The target is a tyrosine specific protein phosphatases domain-containing protein from Vagococcus.

Target sequence: MKTLVNFRDIGGIKTQDGKEVVTGKLFRSGEIVNLSEEDKKEFTETYGIKTIIDFRGEQEVVERPDDTLPGVSYLNIDIMRDSKGNTSSFDDLVEVTQSSKEQMEKIYYDIVTTESGRHGYKEFLETIVKDDEPVIFHCFAGKDRTGIGAALILGLLGVSEEEIKRDYLKTNEQRREANAQIVTELKAKGMTEEQLSEILVMMTVDLSYLEVARKAIAENYGSLEEYVYNGLGVEPSVVTTLRQLYLK

Starting binder sequence: METKKEKLKKIKKLMKEFKKIVPKNLSLLEKLDKYDDYLKEKYPDYSDEDKYLVKFSIIFKKMV

Here is the predicted structure of the unmutated complex.
């Protein structure tokens, strides 16, 4: 993929019990907007992707709709509908004026604790176990809402914490060129080095953000399992089917 | 000096106004260009800090 930023297969990772996450089935990316014709063919023919799961909010989708691809189903699951840091309302503007790192940490807490996040990830997990056709899930940058979704799948499949963190951090590499282009343009528009530093922080991922989400799960639900079964309301059969479909 | 509360109200107002003028299917950088044009026309006397905070808010909402 040349025009789809942060695109990758999350398969091929070893599990702690000696299995492997299947390849060619679960994909992640940034927004699927203005793909070249070459990338559209690669998407539908080479990867055979049949379902797009879009974690973006209504306003994001209206402003930049995903490309329409022949034979590809589309599902919008607004993960951040109830999150203060990404609502259409700016009533909690204190978050906007805090450091980029503090704002990102608060967003990760909200993503895993709010009704929209919990219901959305339930629907996500239920969708990917309907069949074994290839699926892509994304948000705008493919880093936060998408990164937590990937971490949930990999955790349920028995991937180690170390490997989950390694996949999570791949976003910084996968977005390096896109982020550098944005920084170059903003610098040319007169932003200071201090301003660019704060912007770069929010364009990247950090393990402290994932740790905030992990701690929030532990504090509010006790464990990842309790979060999935009681917090998300996912039936055990969904997790069993997930493992049957996506482990080899 | 302007209080934190007054600055936040100003930023909130600008974000509401900007939302009304955003064309569809713009890249982040294209949106920021439109925002710069809007501020230059409507609010030429706003400080560089105020203009930056709104642009920061736009970038933040997109990058999450």
């Amino acid at each position: 993929m040349k025009t789809l930023v942060n695109f990758r297969d999350i398969g091929g990772i070893k599990t702690q019990d000696g299995k492997e996450v299947v390849t060619g089935k679960l994909f992640r990316s940034g927004e699927i907007v203005n793909l070249s014709e070459e990338d559209k063919k690669e998407f539908t023919e080479t990867y055979g992707i049949k379902t797009i799961i879009d974690f973006r909010g209504e306003q994001e989708v209206v402003e930049r709709p995903d490309d329409t691809l022949p034979g590809v189903s589309y599902l919008n699951i607004d993960i951040m509908r109830d999150s203060k840091g990404n609502t259409s309302s700016f009533d909690d503007l204190v978050e906007v004026t805090q450091s980029s790192k503090e704002q990102m940490e608060k967003i990760y807490y909200d993503i895993v604790t709010t009704e929209s996040g919990r219901h959305g990830y339930k629907e996500f997990l239920e969708t990917i176990v309907k069949d074994d056709e290839p699926v892509i899930f994304h948000c705008f940058a493919g880093k936060d809402r998408t990164g937590i979704g990937a971490a949930l799948i990999l955790g349920l499949l028995g991937v180690s914490e170390e490997e989950i963190k390694r996949d999570y951090l791949k976003t910084n590499e996968q977005r390096r060129e896109a982020n550098a282009q944005i920084v170059t343009e903003l610098k040319a528009k007169g932003m200071t080095e201090e301003q660019l530093s704060e912007i770069l922080v929010m364009m990247t991922v950090d393990l402290s953000y994932l740790e905030v989400a992990r701690k929030a799960i532990a504090e509010n639900y006790g464990s990842l399992e309790e979060y999935v079964y009681n917090g998300l309301g996912v039936e055990p059969s969904v997790v069993t089917t997930l493992r049957q479909l996506y482990l080899k | 000096m302007e209080t934190k509360k007054e600055k936040l109200k100003k930023i909130k107002k600008l974000m509401k106004e900007f939302k009304k003028i955003v064309p569809k299917n713009l890249s982040l950088l294209e949106k920021l260009d439109k925002y710069d044009d809007y501020l230059k026309e409507k609010y030429p006397d706003y400080s560089d800090e105020d203009k930056y905070l709104v642009k920061f808010s736009i970038i933040f909402k997109k990058m999450v």

Every structure and outcome here is computed by prediction, not measured in an assay.

## Step 1: positions 15 and 60

After M to A at position 15 and F to Y at position 60, the binder is predicted to hold the target more loosely than the baseline, which is the starting design. Originally, M15 in helix 1 rests on target F90, and F60 in helix 3 on target Q103, I107 and M202. The variant cannot be placed reliably, so its contacts are unknown. Either the shortened side chain or a hydroxyl in greasy surroundings could be responsible. Both changes are dropped.

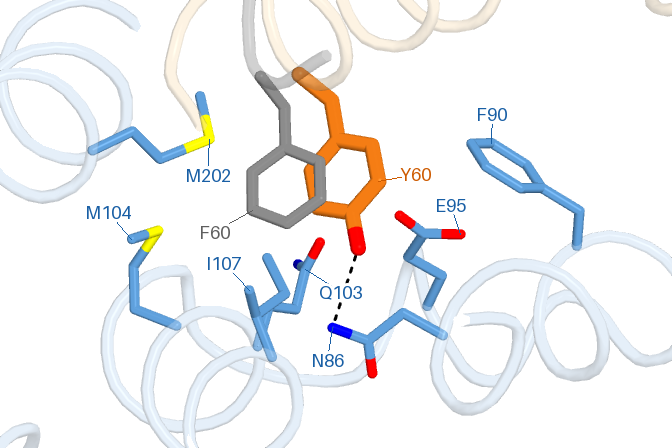
F to Y at binder position 60 near target Q103, I107 and M202, with the old side chain gray, the new one orange and target residues blue. Dashes in these pictures mark polar contacts in a single prediction; a bond that most other predictions lack is treated as absent in the text.

## Step 2: positions 29 and 52

The variant with L to E at position 29 and Y to V at position 52 is expected to lose much affinity. Binder L29, in helix 2, lies against target I182 and E185, while binder Y52, in helix 3, covers target M191 and Q195. The variant's placement is too uncertain to interpret. An acid beside target E185 and the loss of a broad ring are both plausible costs, and the baseline stays.

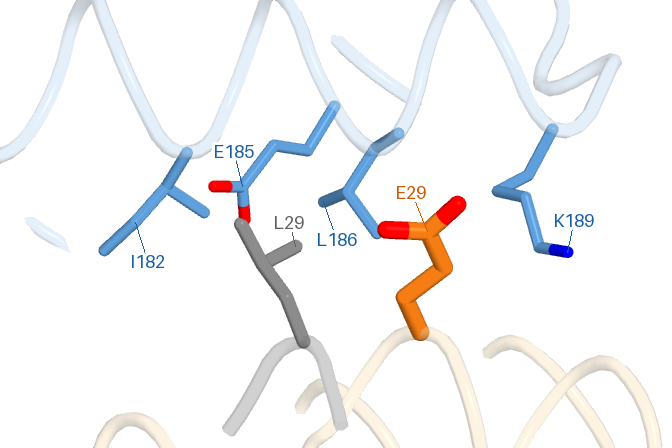
L to E at binder position 29, with target I182, E185, L186 and K189.

## Step 3: position 57

S to F at position 57 is expected to strengthen the complex. The serine, in helix 3, has no consistent partner, whereas the phenylalanine reaches target L93 and V96. Binder Y52 also gains contact with target I199. The ring probably helps by burying hydrophobic surface that serine cannot reach. This becomes the baseline.

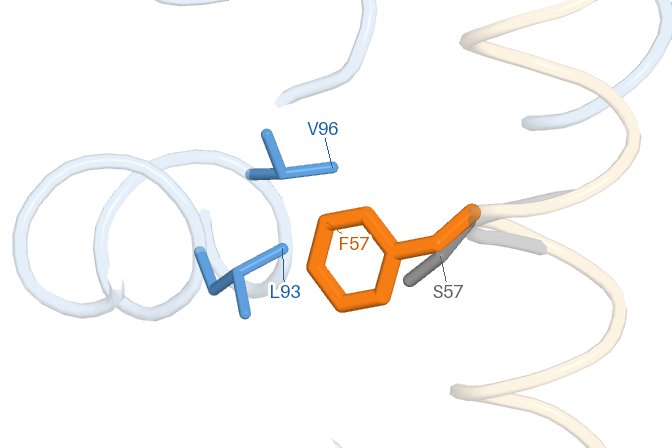
S to F at binder position 57, with target L93 and V96.

## Step 4: positions 12 and 55

Modelled with K to L at position 12 and K to Y at position 55, the variant seems a much stronger binder. Leucine keeps lysine's contact with target F90, offering it an uncharged surface. In helix 3, binder K55 touches only target M191, but tyrosine spreads across target L186, K189 and M191. Binder K51 also gains contact with target M191 and a hydrogen bond to the backbone of target K189, though a few contacts elsewhere disappear. Broader packing may explain the gain, but neither change is tested alone. Both carry forward.

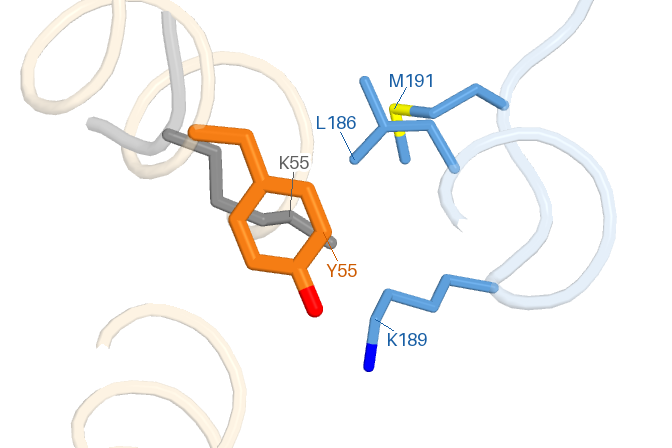
K to Y at binder position 55, with target L186, K189 and M191.

## Step 5: positions 53 and 61

L to V at position 53 with K to Y at position 61 appears inconsequential for predicted binding. In helix 3, position 53 trades a glancing touch on target F90 for packing against target T97. Tyrosine keeps lysine's hydrogen bond to the backbone of target T87 and adds bonding and packing with target N86. However, binder K51 loses the contacts it just gained, so the effects may cancel. The baseline stays.

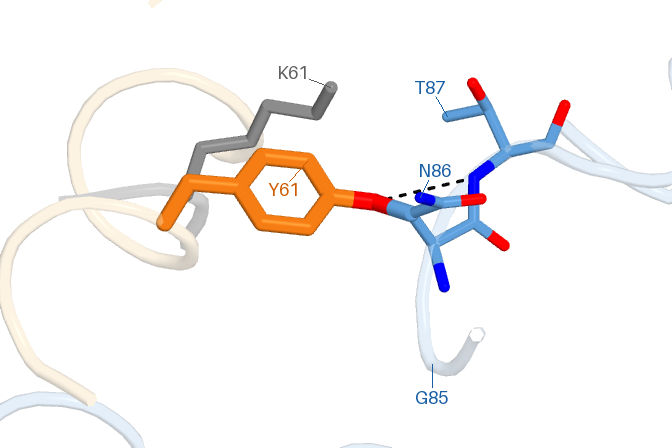
K to Y at binder position 61, with target G85, N86 and T87.

## Step 6: position 64

When V to L at position 64 is introduced into the baseline, predicted binding declines. Both versions of this last residue nestle against target M80, M104 and I107 and hydrogen bond through their backbone to target R145. Binder K62 now sits near the similarly charged target R64, but the contacts offer no clear explanation. The pocket may simply suit the smaller valine, which is retained.

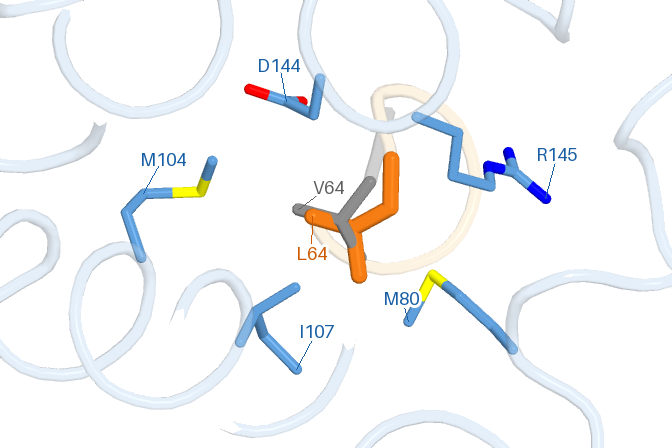
V to L at binder position 64, with target M80, M104, I107 and R145.

## Step 7: position 63

After M to D at position 63, the modelled binder grips less tightly than the baseline. Methionine, at the end of helix 3, packs against target F140, K143 and M203. Aspartate keeps only target K143, and binder F57 and I59 lose contact with target F90 and M202, respectively. A nearby positive charge apparently cannot repay the lost hydrophobic packing. Methionine stays.

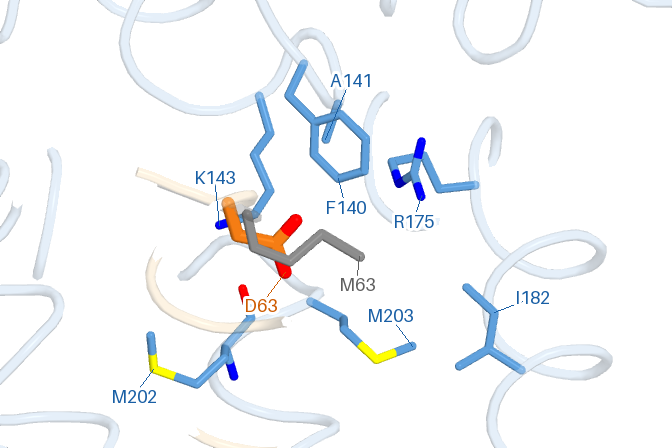
M to D at binder position 63, with target F140, K143 and M203.

## Step 8: positions 29 and 56

The variant with L to I at position 29 and F to Y at position 56 is predicted to gain affinity. Isoleucine touches target E185 just as leucine does. In helix 3, tyrosine keeps the ring's contact with target M202 while also touching and hydrogen bonding to target S100. Binder L28 regains target I182. The new hydrogen bond is an attractive explanation, although the pairing leaves credit unassigned. Both changes join the baseline.

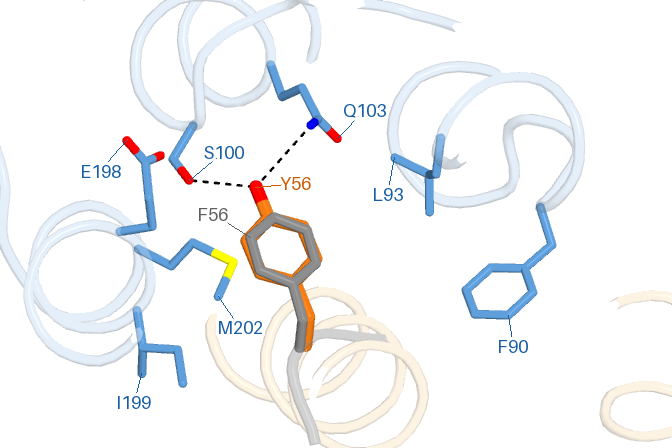
F to Y at binder position 56, with target S100, I199 and M202.

## Step 9: positions 19 and 28

K to H at position 19 with L to W at position 28 is expected to weaken the complex. Histidine, in helix 1, loses lysine's contact with target Q59. Tryptophan, in helix 2, meets only target I182, as leucine does. In the loop between them, binder N25 and L26 lose their backbone hydrogen bonds to target E63 and R64. Either change might displace that loop, and neither is kept.

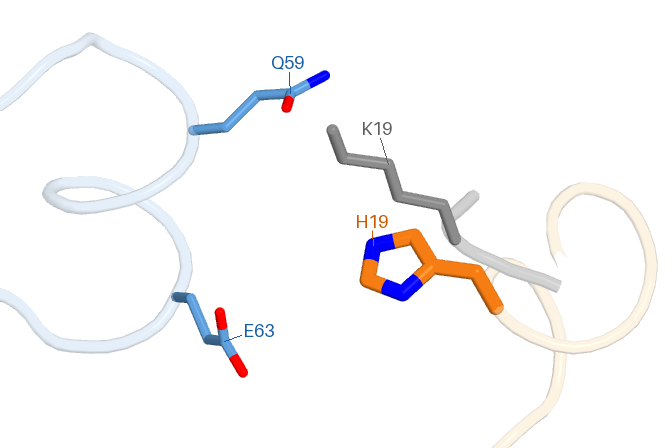
K to H at binder position 19, with target Q59 and E63.

## Step 10: positions 59 and 61

With I to V at position 59 and K to L at position 61, the modelled variant seems a much weaker binder. In helix 3, isoleucine spans target L186, I199 and M202; valine exchanges the first for target M203. Lysine only grazes target E60 and N86, while leucine packs against target T87 and F90. Further contacts appear elsewhere, so the size of the loss is not readily explained. Extra contacts need not mean a better fit. The baseline stays.

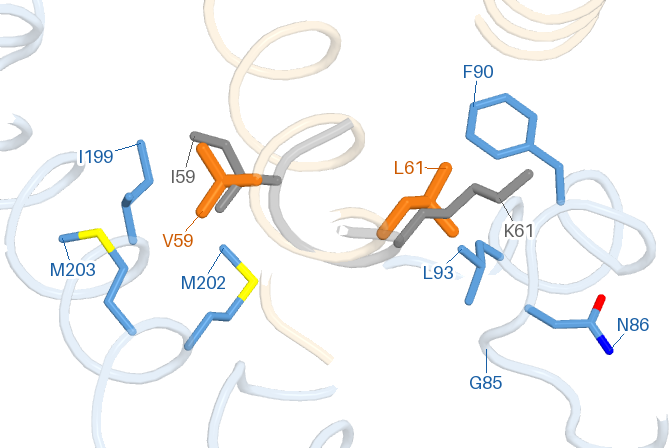
I to V at binder position 59 and K to L at position 61, with target F90, I199, M202 and M203.

## Step 11: position 58

I to A at position 58 appears detrimental to predicted binding. Neither side chain, in helix 3, consistently touches the target, yet binder N25 loses its backbone hydrogen bond to target R64. Isoleucine may support the binder's own fold and thereby position the loop. It is retained.

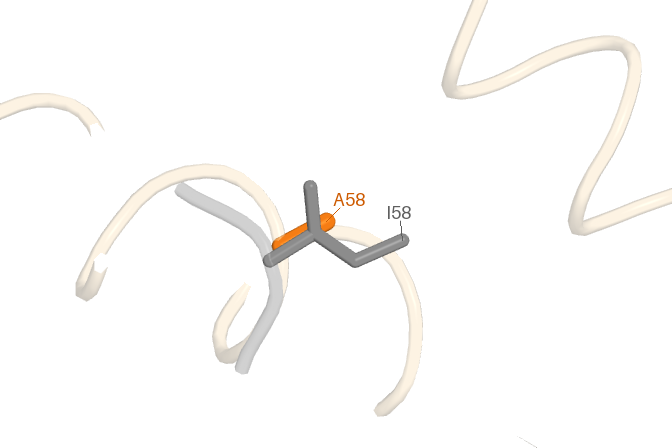
I to A at binder position 58, with no target residue close enough to draw.

## Step 12: positions 48 and 62

When D to N at position 48 and K to R at position 62 enter the baseline, predicted binding holds steady. Both sit in helix 3. Position 48 has no lasting target contact either way. Arginine, like lysine, rests on target F140 near the positive target R64. Neither change is adopted.

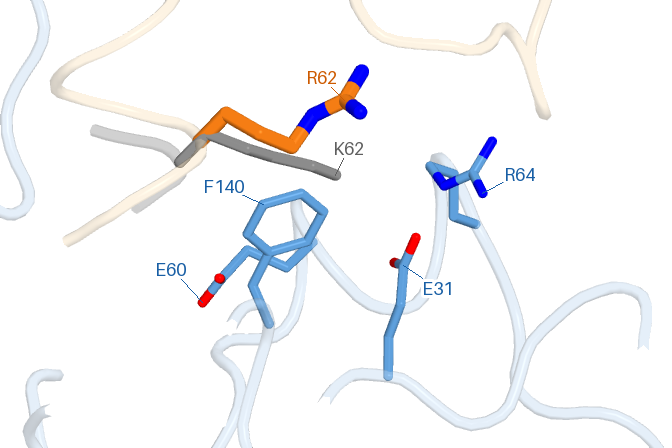
K to R at binder position 62, with target E31, E60, R64 and F140.

## Step 13: position 62

After K to R at position 62 alone, the binder is predicted to hold on about as tightly as the baseline. Packing on target F140 and the like charge near target R64 both persist. This suggests the previous step hides no large opposing effects. Lysine stays.

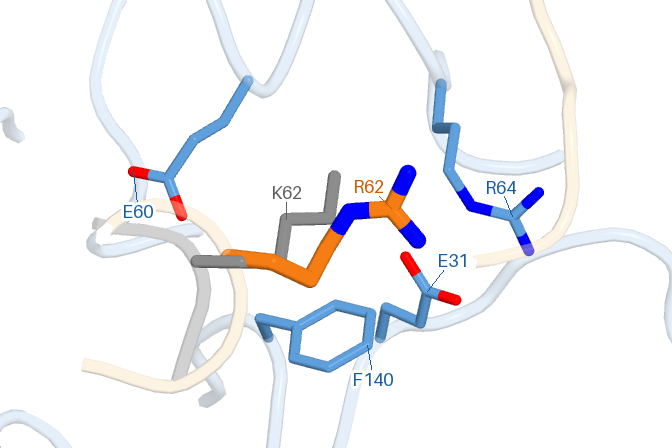
K to R alone at binder position 62, with target R64 and F140.

## Step 14: positions 12 and 53

The variant with L to I at position 12 and L to Y at position 53 is expected to keep the baseline's affinity. Isoleucine preserves the contact with target F90. Position 53 remains peripheral, brushing target F90 and L93 instead of F90 and V94. Binder K5 and M15 gain contacts with target V94 and F90, respectively, to no evident benefit. The baseline stays.

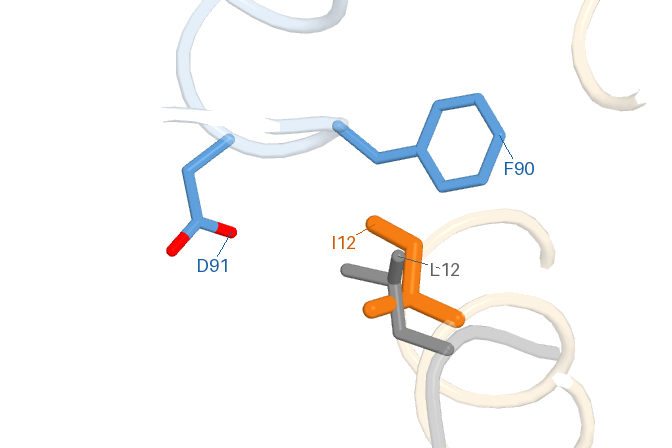
L to I at binder position 12, with target F90 and D91.

## Step 15: positions 31 and 59

K to H at position 31 with I to H at position 59 is expected to weaken the complex greatly. Binder K31, in helix 2, forms a salt bridge with target E63, which the shorter, mostly neutral histidine hardly reaches. At position 59, the polar ring loses all of isoleucine's packing on target L186, I199 and M202. Binder N25 also loses its bond to target R64. Either change could be costly, and both are dropped.

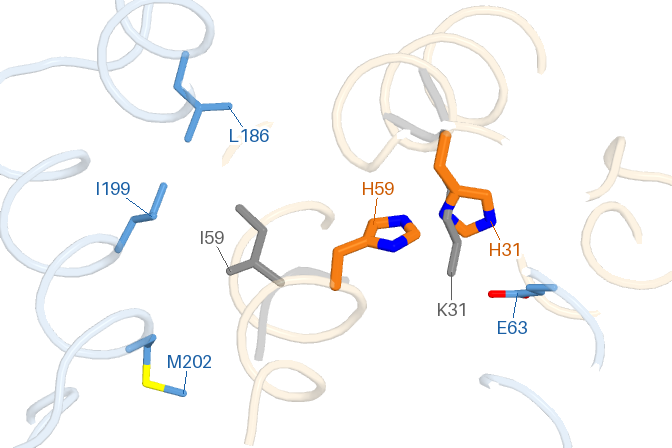
K to H at binder position 31 and I to H at position 59, with target E63, L186, I199 and M202.

## What this target wants

The best design comes from step 8 and is predicted to bind far better than the start. It carries K to L at position 12, L to I at 29, K to Y at 55, F to Y at 56 and S to F at 57.

Final binder sequence: METKKEKLKKILKLMKEFKKIVPKNLSLIEKLDKYDDYLKEKYPDYSDEDKYLVYYFIIFKKMV

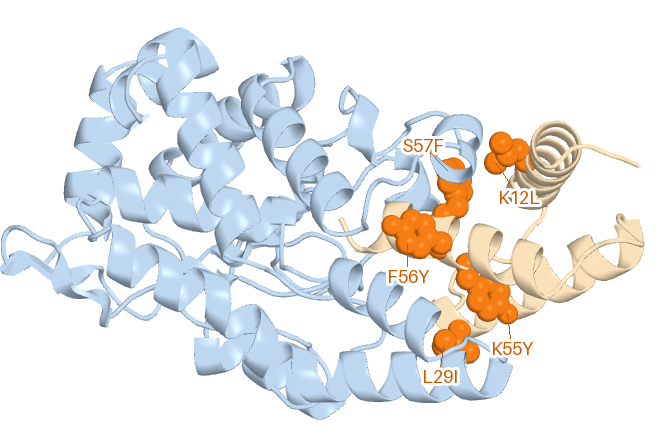
The final complex, with the target pale blue, the binder pale orange and side chains that differ from the start as orange spheres.

The predictions favor an interface carried by hydrophobic side chains along binder helix 3. Phenylalanine at 57, which finally rests on target F90, methionine at 63 against target F140 and M203, and valine at the terminal position 64 have the clearest support, from single changes. Paired changes suggest tyrosine at 55 for target L186, K189 and M191, and tyrosine at 56 for target S100 and M202. They also support keeping binder Y52, I59 and F60, with leucine or isoleucine at 12 and isoleucine at 29.

Around this core, the favored design keeps salt bridges from binder K5, K31 and D33 to target E95, E63 and K189, respectively, and backbone bonds from binder N25 and L26 to target E63 and R64. Binder positions 48, 53 and 62 seem tolerant of the changes tried. The predictions argue against aspartate at 63, leucine at 64 and trimming the supporting I58, and, less certainly, against an acid at 29 or a smaller or polar side chain at 59.